Interviewer: The target is a carrier domain-containing protein from Burkholderiales: MSQERFKKVCEAFQSAFGTDPGAIRENSEPGDIPGWDSLGHVRLVAELEQVFGTSFEVDEVMEMEDISAILRLLAAKGY

The starting nanobody, numbered sequentially along its chain, is: QVQLQESGGGLVQAGGSLRLSCAASGNISSIYIVGWYRQAPGKERELVAGINRIDITGYADSVKGRFTISRDNAKNTVYLQMNSLKPEDTAVYYCAVSTRPSFPSRLDFDYWGQGTQVTVSS

Predicted structure:
């Protein structure tokens, strides 16, 4: 597992929502983190794409149900 | 078993708008993700928008900023608002449902509607 992957995910959340990294849990969902709603998810995905230098498909975006899902998706993509 | 019925298709001039509806019935508690696909003549079908159980949405680059997916849980209906329509959006639009996660595989859709034709004239 990657401290680096988690750190980069936290950077994306900070950029999208101003989230304190200490408030992020692997089981955090939209609604648990202020700003992470339907519209905010669009910003979050853009920040994730920027931080990791990749792009996400529609189905990948929809499976980002919590932090753990985001981490697993990034690992599967080789990041 | 999930049954899906699309409505709202039709003929519209370029620049116009349409709203598609997908009403779900049957075992609706099993729905994981609802998606809208489209298939133009001679083309492979394309997943253009989707929405999951907690209202996370995704859009294909070809429709971002123009299409909006939303859900009315009281009516078990998902909508696709299509604005700024182009002739290239002409296709049969299908509502589809997945009932299970697919990580790390691509998402697989188990149940499909019959489709509704959208025709955008220039």

Designer: All structures and binding effects here come from computation, not measurement.

Interviewer: The first candidate is I54L+T57L, in the binder's CDR2. I54 rests against target P30, while T57 only grazes the target. Is this a weaker or stronger partner?

Designer: Apparently neither, by prediction. L54 trades P30 for target E65, and L57 stays peripheral, so one contact seems simply to replace another. The starting design remains the parent sequence.

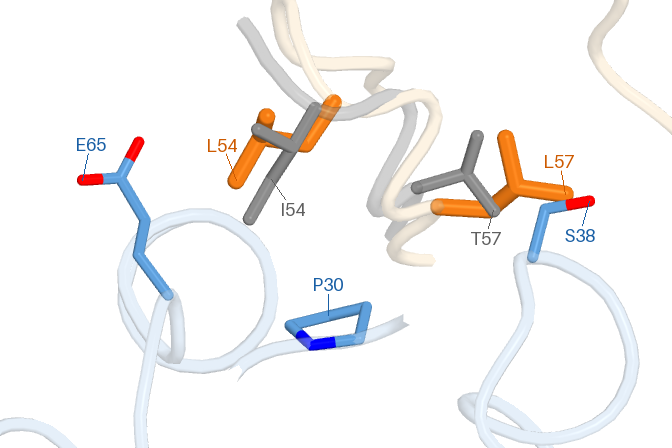
I54L+T57L near target P30, S38 and E65, with old side chains gray, new ones orange and target residues blue. Here and below, any dashes link polar atoms that lie close in one sampled model; only those that persist from model to model count as bonds in the text.

Interviewer: Binder I56 touches target P30 and H41. In CDR3, F103 meets target E63, A69 and L73, and R106 forms a salt bridge to target D59. With I56V+F103V+R106Y, would binding get stronger?

Designer: No, it is predicted to weaken sharply, and no reliable bound structure emerges. Shrinking two hydrophobic side chains and removing a charge could each contribute.

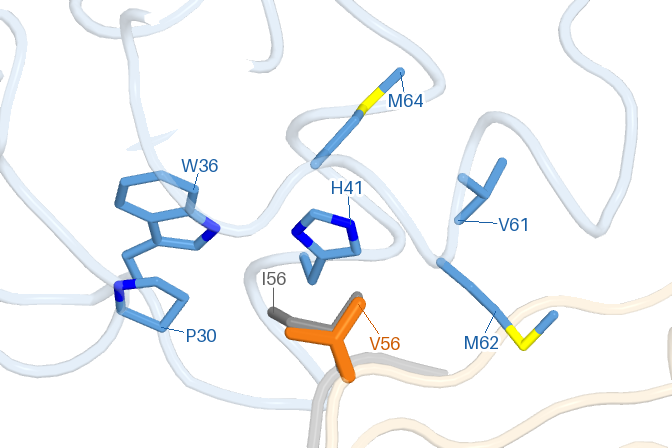
I56V beside target P30, W36 and H41.

Interviewer: In CDR2, G50 lightly brushes target V58 and M62, and D55 brushes target S38. Would G50Y+D55E lose grip?

Designer: Yes, its modelled grip loosens greatly, leaving the placement uncertain. A tyrosine ring may not fit where glycine sat, though D55E could also be responsible.

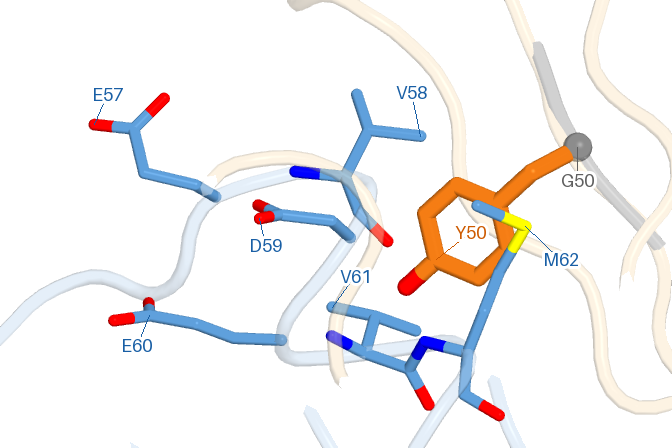
G50Y, laid onto the parent's pose, near target V58, D59 and M62.

Interviewer: Next is I33F+I56F+L107I. I33, in CDR1, touches target M62, I56 touches P30 and H41, and L107, in CDR3, contacts target D59, including a backbone hydrogen bond. Is it worth pursuing?

Designer: Yes, it is predicted to bind better and becomes the parent sequence. F56 spreads across target P30, W36, D37, S38 and H41, while F33 and I107 both add target E63. Binder Y32 loses its hydrogen bond to E63, and I54 slips from P30. Broader packing probably outweighs those losses, but this candidate cannot apportion credit.

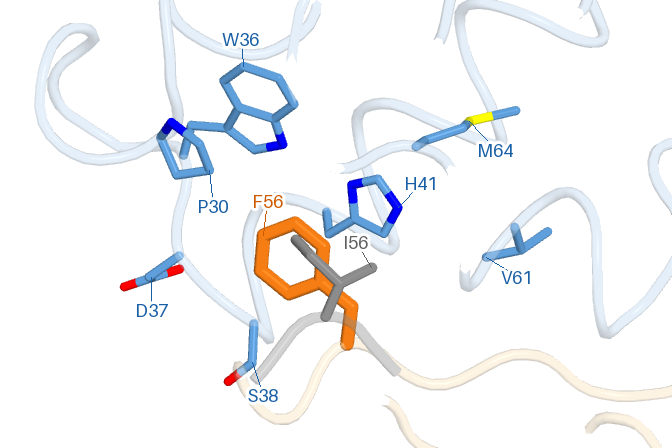
I56F among target P30, W36, D37, S38 and H41.

Interviewer: Binder I54 now only skims target P30. Would I54G hurt the grip?

Designer: Yes, predicted binding weakens. Glycine makes no lasting contact. Even a marginal side chain may help, or glycine may make CDR2 too flexible.

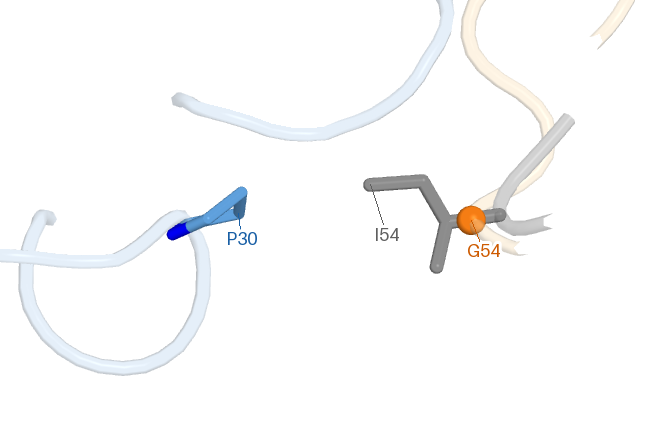
I54G beside target P30.

Interviewer: Binder I107 lies against target D59 and E63, with a backbone hydrogen bond to D59. Should I prioritize the reversion I107L?

Designer: No, computed binding falls. Leucine touches both residues but loses the hydrogen bond, and binder R106 loses contact with target E57. Isoleucine branches closer to the backbone, which may hold the loop in a more suitable shape.

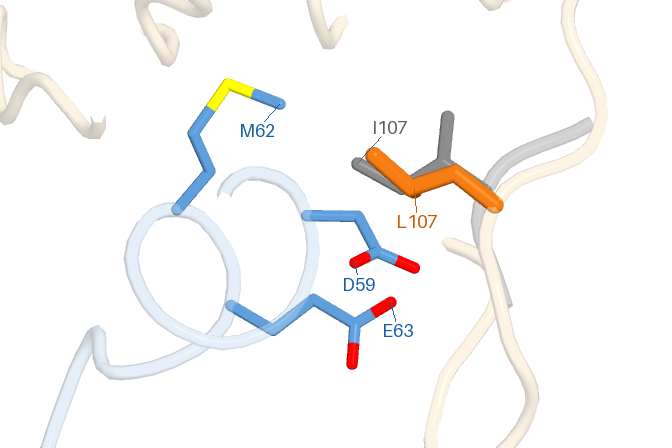
I107L near target D59, M62 and E63.

Interviewer: Binder D55 grazes target S38, and F56 covers the patch around target W36. Is D55N+F56W a weaker or stronger partner?

Designer: Much weaker, the prediction suggests, with no dependable complex. Tryptophan may be too bulky for that patch, but the lost charge at 55 could matter too.

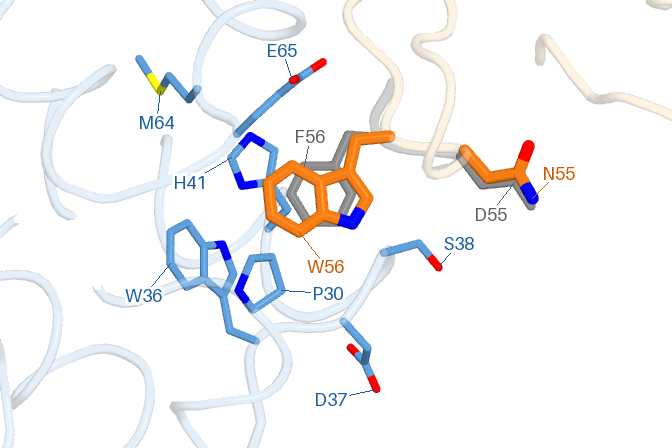
D55N+F56W near target P30, W36, S38 and H41.

Interviewer: R53, in CDR2, has no persistent target contact, and F109, in CDR3, just brushes target M62. With R53Y+F109Y, would binding get stronger?

Designer: Yes, in the model it does, and this becomes the parent sequence. Y53 leans on target E65 and hydrogen-bonds to it, while Y109 still only brushes M62. Binder F103 loses contact with target E63, and R106 its packing against D59. Tyrosine's hydroxyl suits a carboxylate, so Y53 is a plausible contributor, though it is not tested alone.

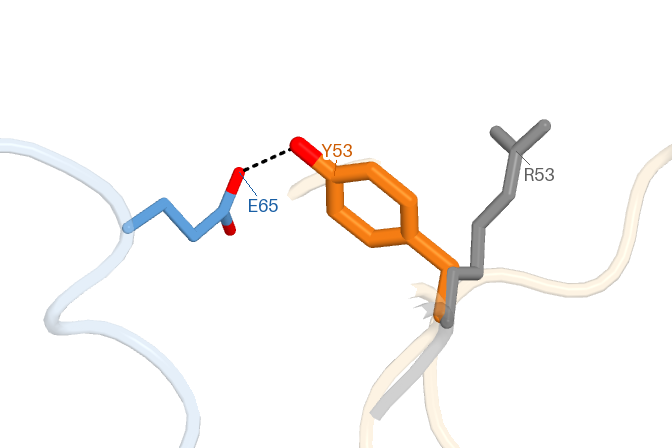
R53Y beside target E65.

Interviewer: Binder F56 still spans target P30, W36, D37, S38 and H41. Would the reversion F56I lose grip?

Designer: Yes, the predicted grip loosens greatly. Isoleucine touches target P30, H41, M62 and E65 but gives up W36, D37 and S38, and binder I107 loses E63. This isolates position 56, where the flat ring seems to cover a surface that isoleucine cannot.

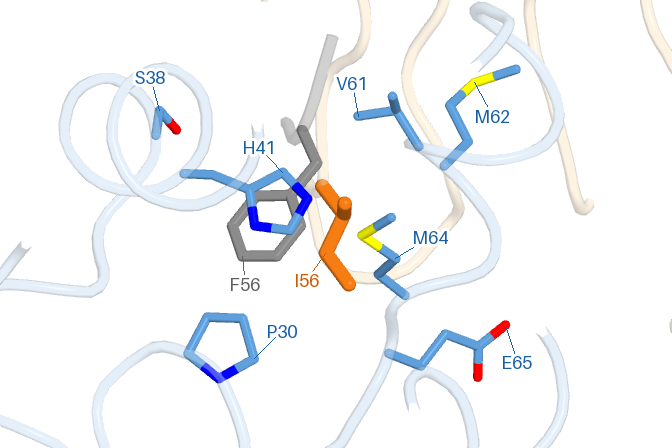
F56I near target P30, S38, H41 and M62.

Interviewer: The binder's Y59, in CDR2, grazes target V58, and F103 rests on target A69 and R72. Is Y59F+F103R worth pursuing?

Designer: Yes, it is expected to bind better, so it is the new parent sequence. F59 remains marginal and R103 finds no steady partner, but binder S102 now packs against target E63, and I107 gains a backbone hydrogen bond to it. CDR3 may settle better, or a positive charge may suit this acidic surface. The contacts don't reveal which mutation helps.

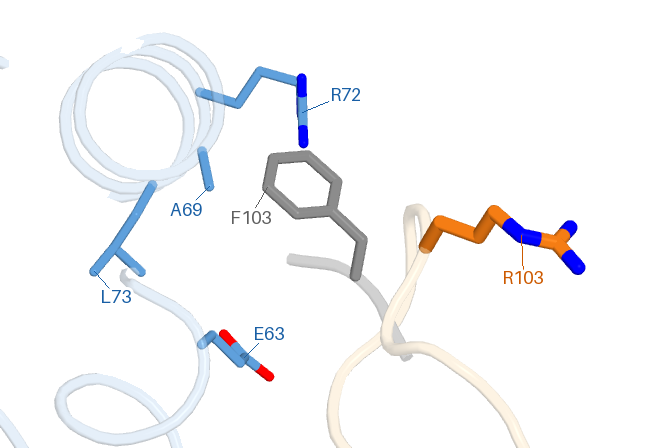
F103R near target E63, A69, R72 and L73.

Interviewer: In this parent, binder Y109 hydrogen-bonds to target D59. Would Y109N hurt the grip?

Designer: Yes, predicted binding drops steeply. Asparagine is polar but probably too short to reach D59. Although binder I54 regains target P30, Y53 loses E65 and N52 loses its hydrogen bond to the target M62 backbone, so the disturbance spreads to CDR2.

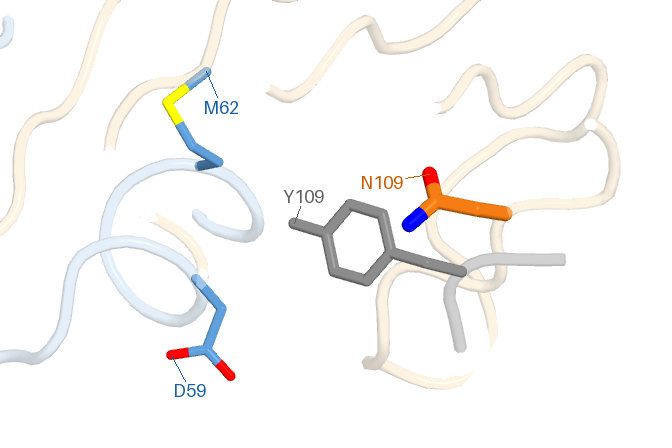
Y109N near target D59 and M62.

Interviewer: Binder Y53 hydrogen-bonds to target E65, as Y109 does to D59. Should I prioritize Y53F+Y109L?

Designer: No, computed binding falls a long way. F53 still touches E65 but cannot hydrogen-bond, and L109 makes no stable contact. The binder shifts, moving F56 from target P30 and W36 toward V42 and V61 and breaking the N52 bond. The hydroxyls may help fix its orientation, though their effects are not separated here.

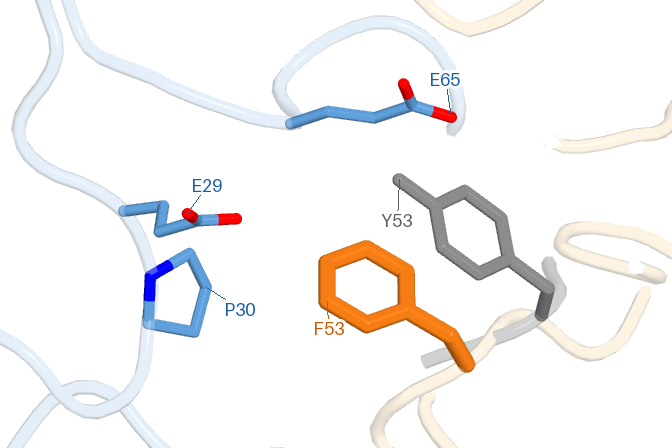
Y53F near target E29, P30 and E65.

Interviewer: Binder F56 covers the W36 patch, now including target M64, and I107 meets target D59, M62 and E63. Is F56I+I107L a weaker or stronger partner?

Designer: Far weaker, it appears, with no trustworthy predicted pose. That fits the loss from each reversion alone.

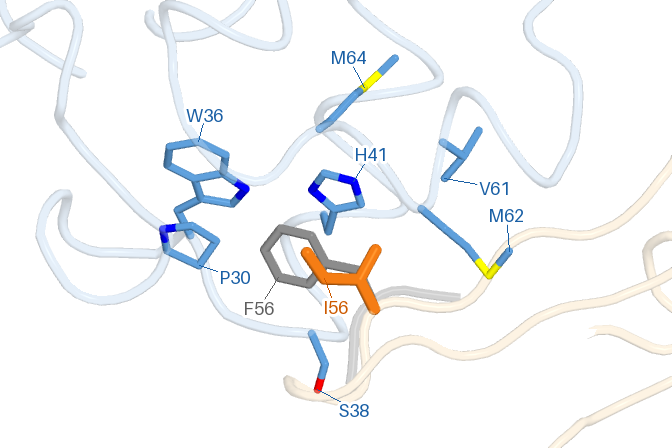
F56I near target P30, W36, H41 and M64.

Interviewer: Binder I107 also has that backbone hydrogen bond to target E63. With I107K, would binding get stronger?

Designer: No, it is predicted to weaken greatly. Lysine holds no steady contact, binder S102 leaves E63, and Y109 loses its bond to D59. Despite the nearby acids, this position seems to need a compact, branched shape more than a positive charge.

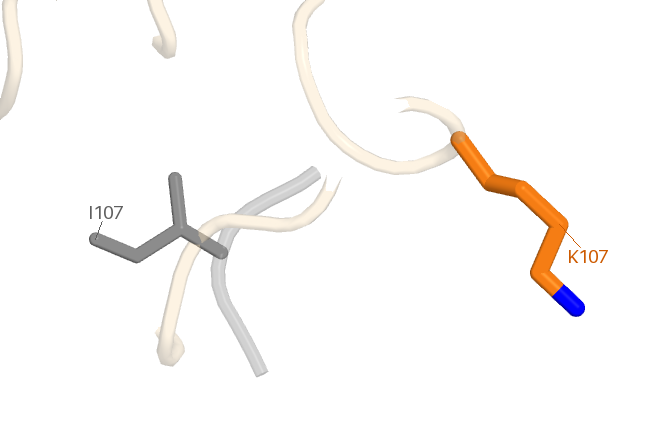
I107K, with the old binder laid onto the new pose and no target residue close enough to draw.

Interviewer: Binder I54 sits at the fringe of target P30, S38 and E65. Would I54V lose grip?

Designer: Yes, the modelled grip loosens. Valine keeps no regular contact, and the bond from binder Y109 to target D59 disappears. As with glycine, a shorter side chain seems to lack the reach.

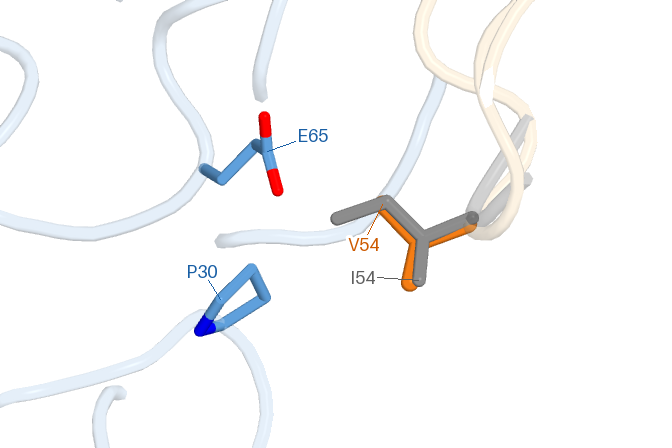
I54V near target P30 and E65.

Interviewer: N52, in CDR2, nestles against target M62 and hydrogen-bonds to its backbone. Is N52R worth pursuing?

Designer: No, predicted binding is far worse, and no convincing pose forms. Arginine is probably too long for a spot where a small amide meets the target's main chain.

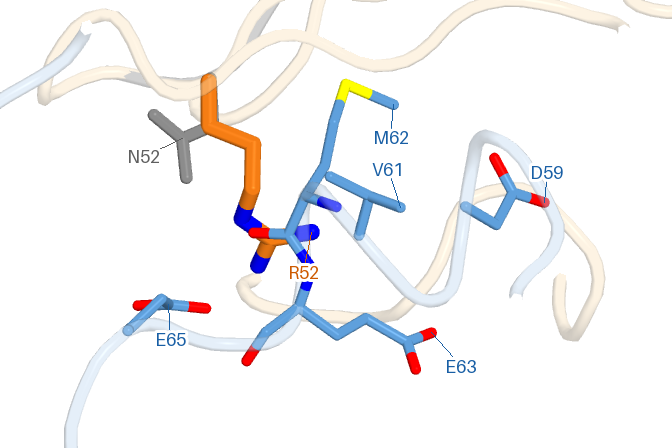
N52R, laid onto the parent's pose, near target V61, M62 and E63.

Interviewer: Binder I54 still only skirts target P30, S38 and E65. Would I54L, by itself, hurt the grip?

Designer: No, it improves predicted binding and becomes the parent sequence. L54 rests against E65, while binder R103 gains a salt bridge to E65 and contact with target D66, although S102 comes away from E63. Leucine's more distant branch may reach E65 better. The first candidate had that contact without a gain, but it also carried T57L and lacked Y53 and R103, so context probably matters.

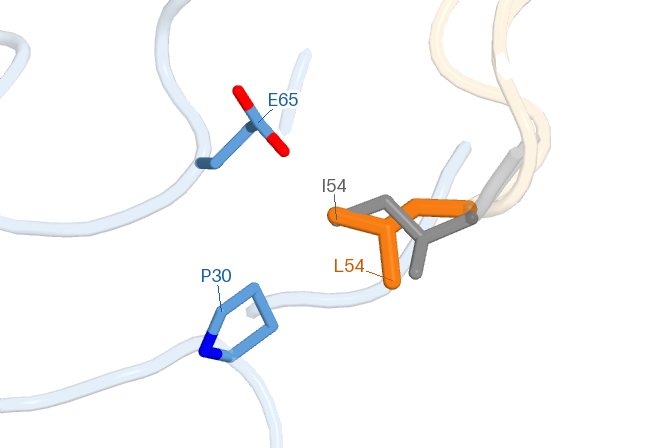
I54L near target P30 and E65.

Interviewer: S102, in CDR3, now hydrogen-bonds to target E65. Should I prioritize S102N?

Designer: There's no particular reason, as predicted binding is about the same. N102 has no consistent contact, and binder R103 packs less against target E65 and D66. The contacts don't explain why this costs so little. The parent keeps serine.

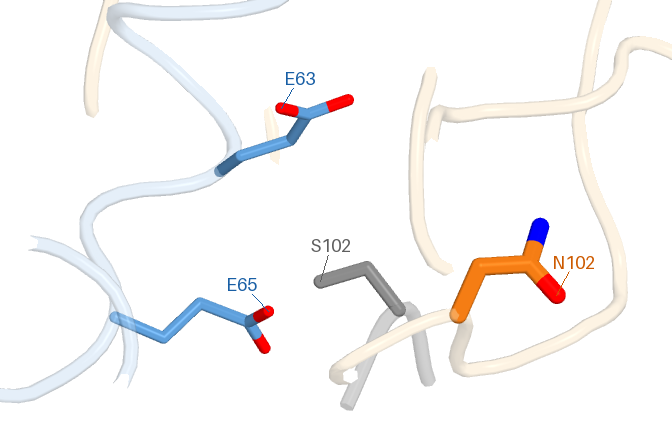
S102N near target E63 and E65.

Interviewer: Binder F56 touches target P30, W36, S38 and H41, and R103 forms salt bridges with target E29, E65 and D66. Is F56I+R103S a weaker or stronger partner?

Designer: Much weaker, by prediction. I56 gives up W36 and S38, and S103 merely grazes target E63. Binder R106 loses its salt bridge to E63, and N52 its packing against M62. F56I is already costly alone, so the share due to R103S is unclear.

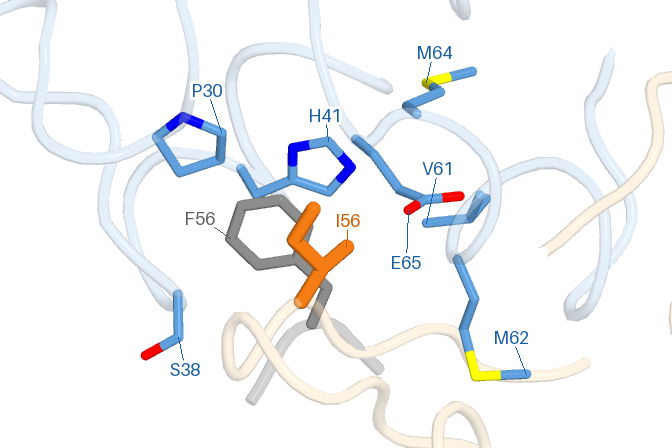
F56I near target P30, S38, H41 and V61.

Interviewer: Which design is best overall?

Designer: The one carrying I33F+R53Y+I54L+I56F+Y59F+F103R+L107I+F109Y. It is predicted to bind far better than the start, with a confidently modelled interface: QVQLQESGGGLVQAGGSLRLSCAASGNISSIYFVGWYRQAPGKERELVAGINYLDFTGFADSVKGRFTISRDNAKNTVYLQMNSLKPEDTAVYYCAVSTRPSRPSRIDYDYWGQGTQVTVSS

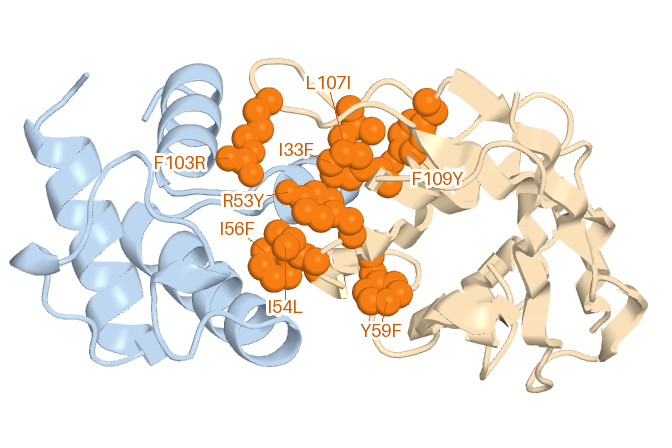
The whole final complex, with the target pale blue, the binder pale orange and side chains that differ from the start as orange spheres.

Interviewer: What does this target want from a binder?

Designer: The predictions favor shape-matched packing combined with polar groups that reach its acidic residues. For packing, that means phenylalanine at binder position 56, over target P30, W36, S38 and H41, and isoleucine at 107, against target D59, M62 and E63. Binder F33 and the small amide N52 meet M62, and framework L47 rests on target V58 and D59.

Among the acids, they favor tyrosine at binder 109 for target D59, and tyrosine at 53 with leucine at 54 for target E65. Binder R103 pairs with target E29, E65 and D66, and R106 with E63, though neither arginine is tested alone. Position 102 tolerates serine or asparagine.

They disfavor shrinking 54 or 109, isoleucine at 56, leucine or lysine at 107, and arginine at 52. Tyrosine at 50 and tryptophan at 56 are suspect too, though each appears only alongside another mutation. Even on this acidic surface, positive charge seems useful only where the side chain fits.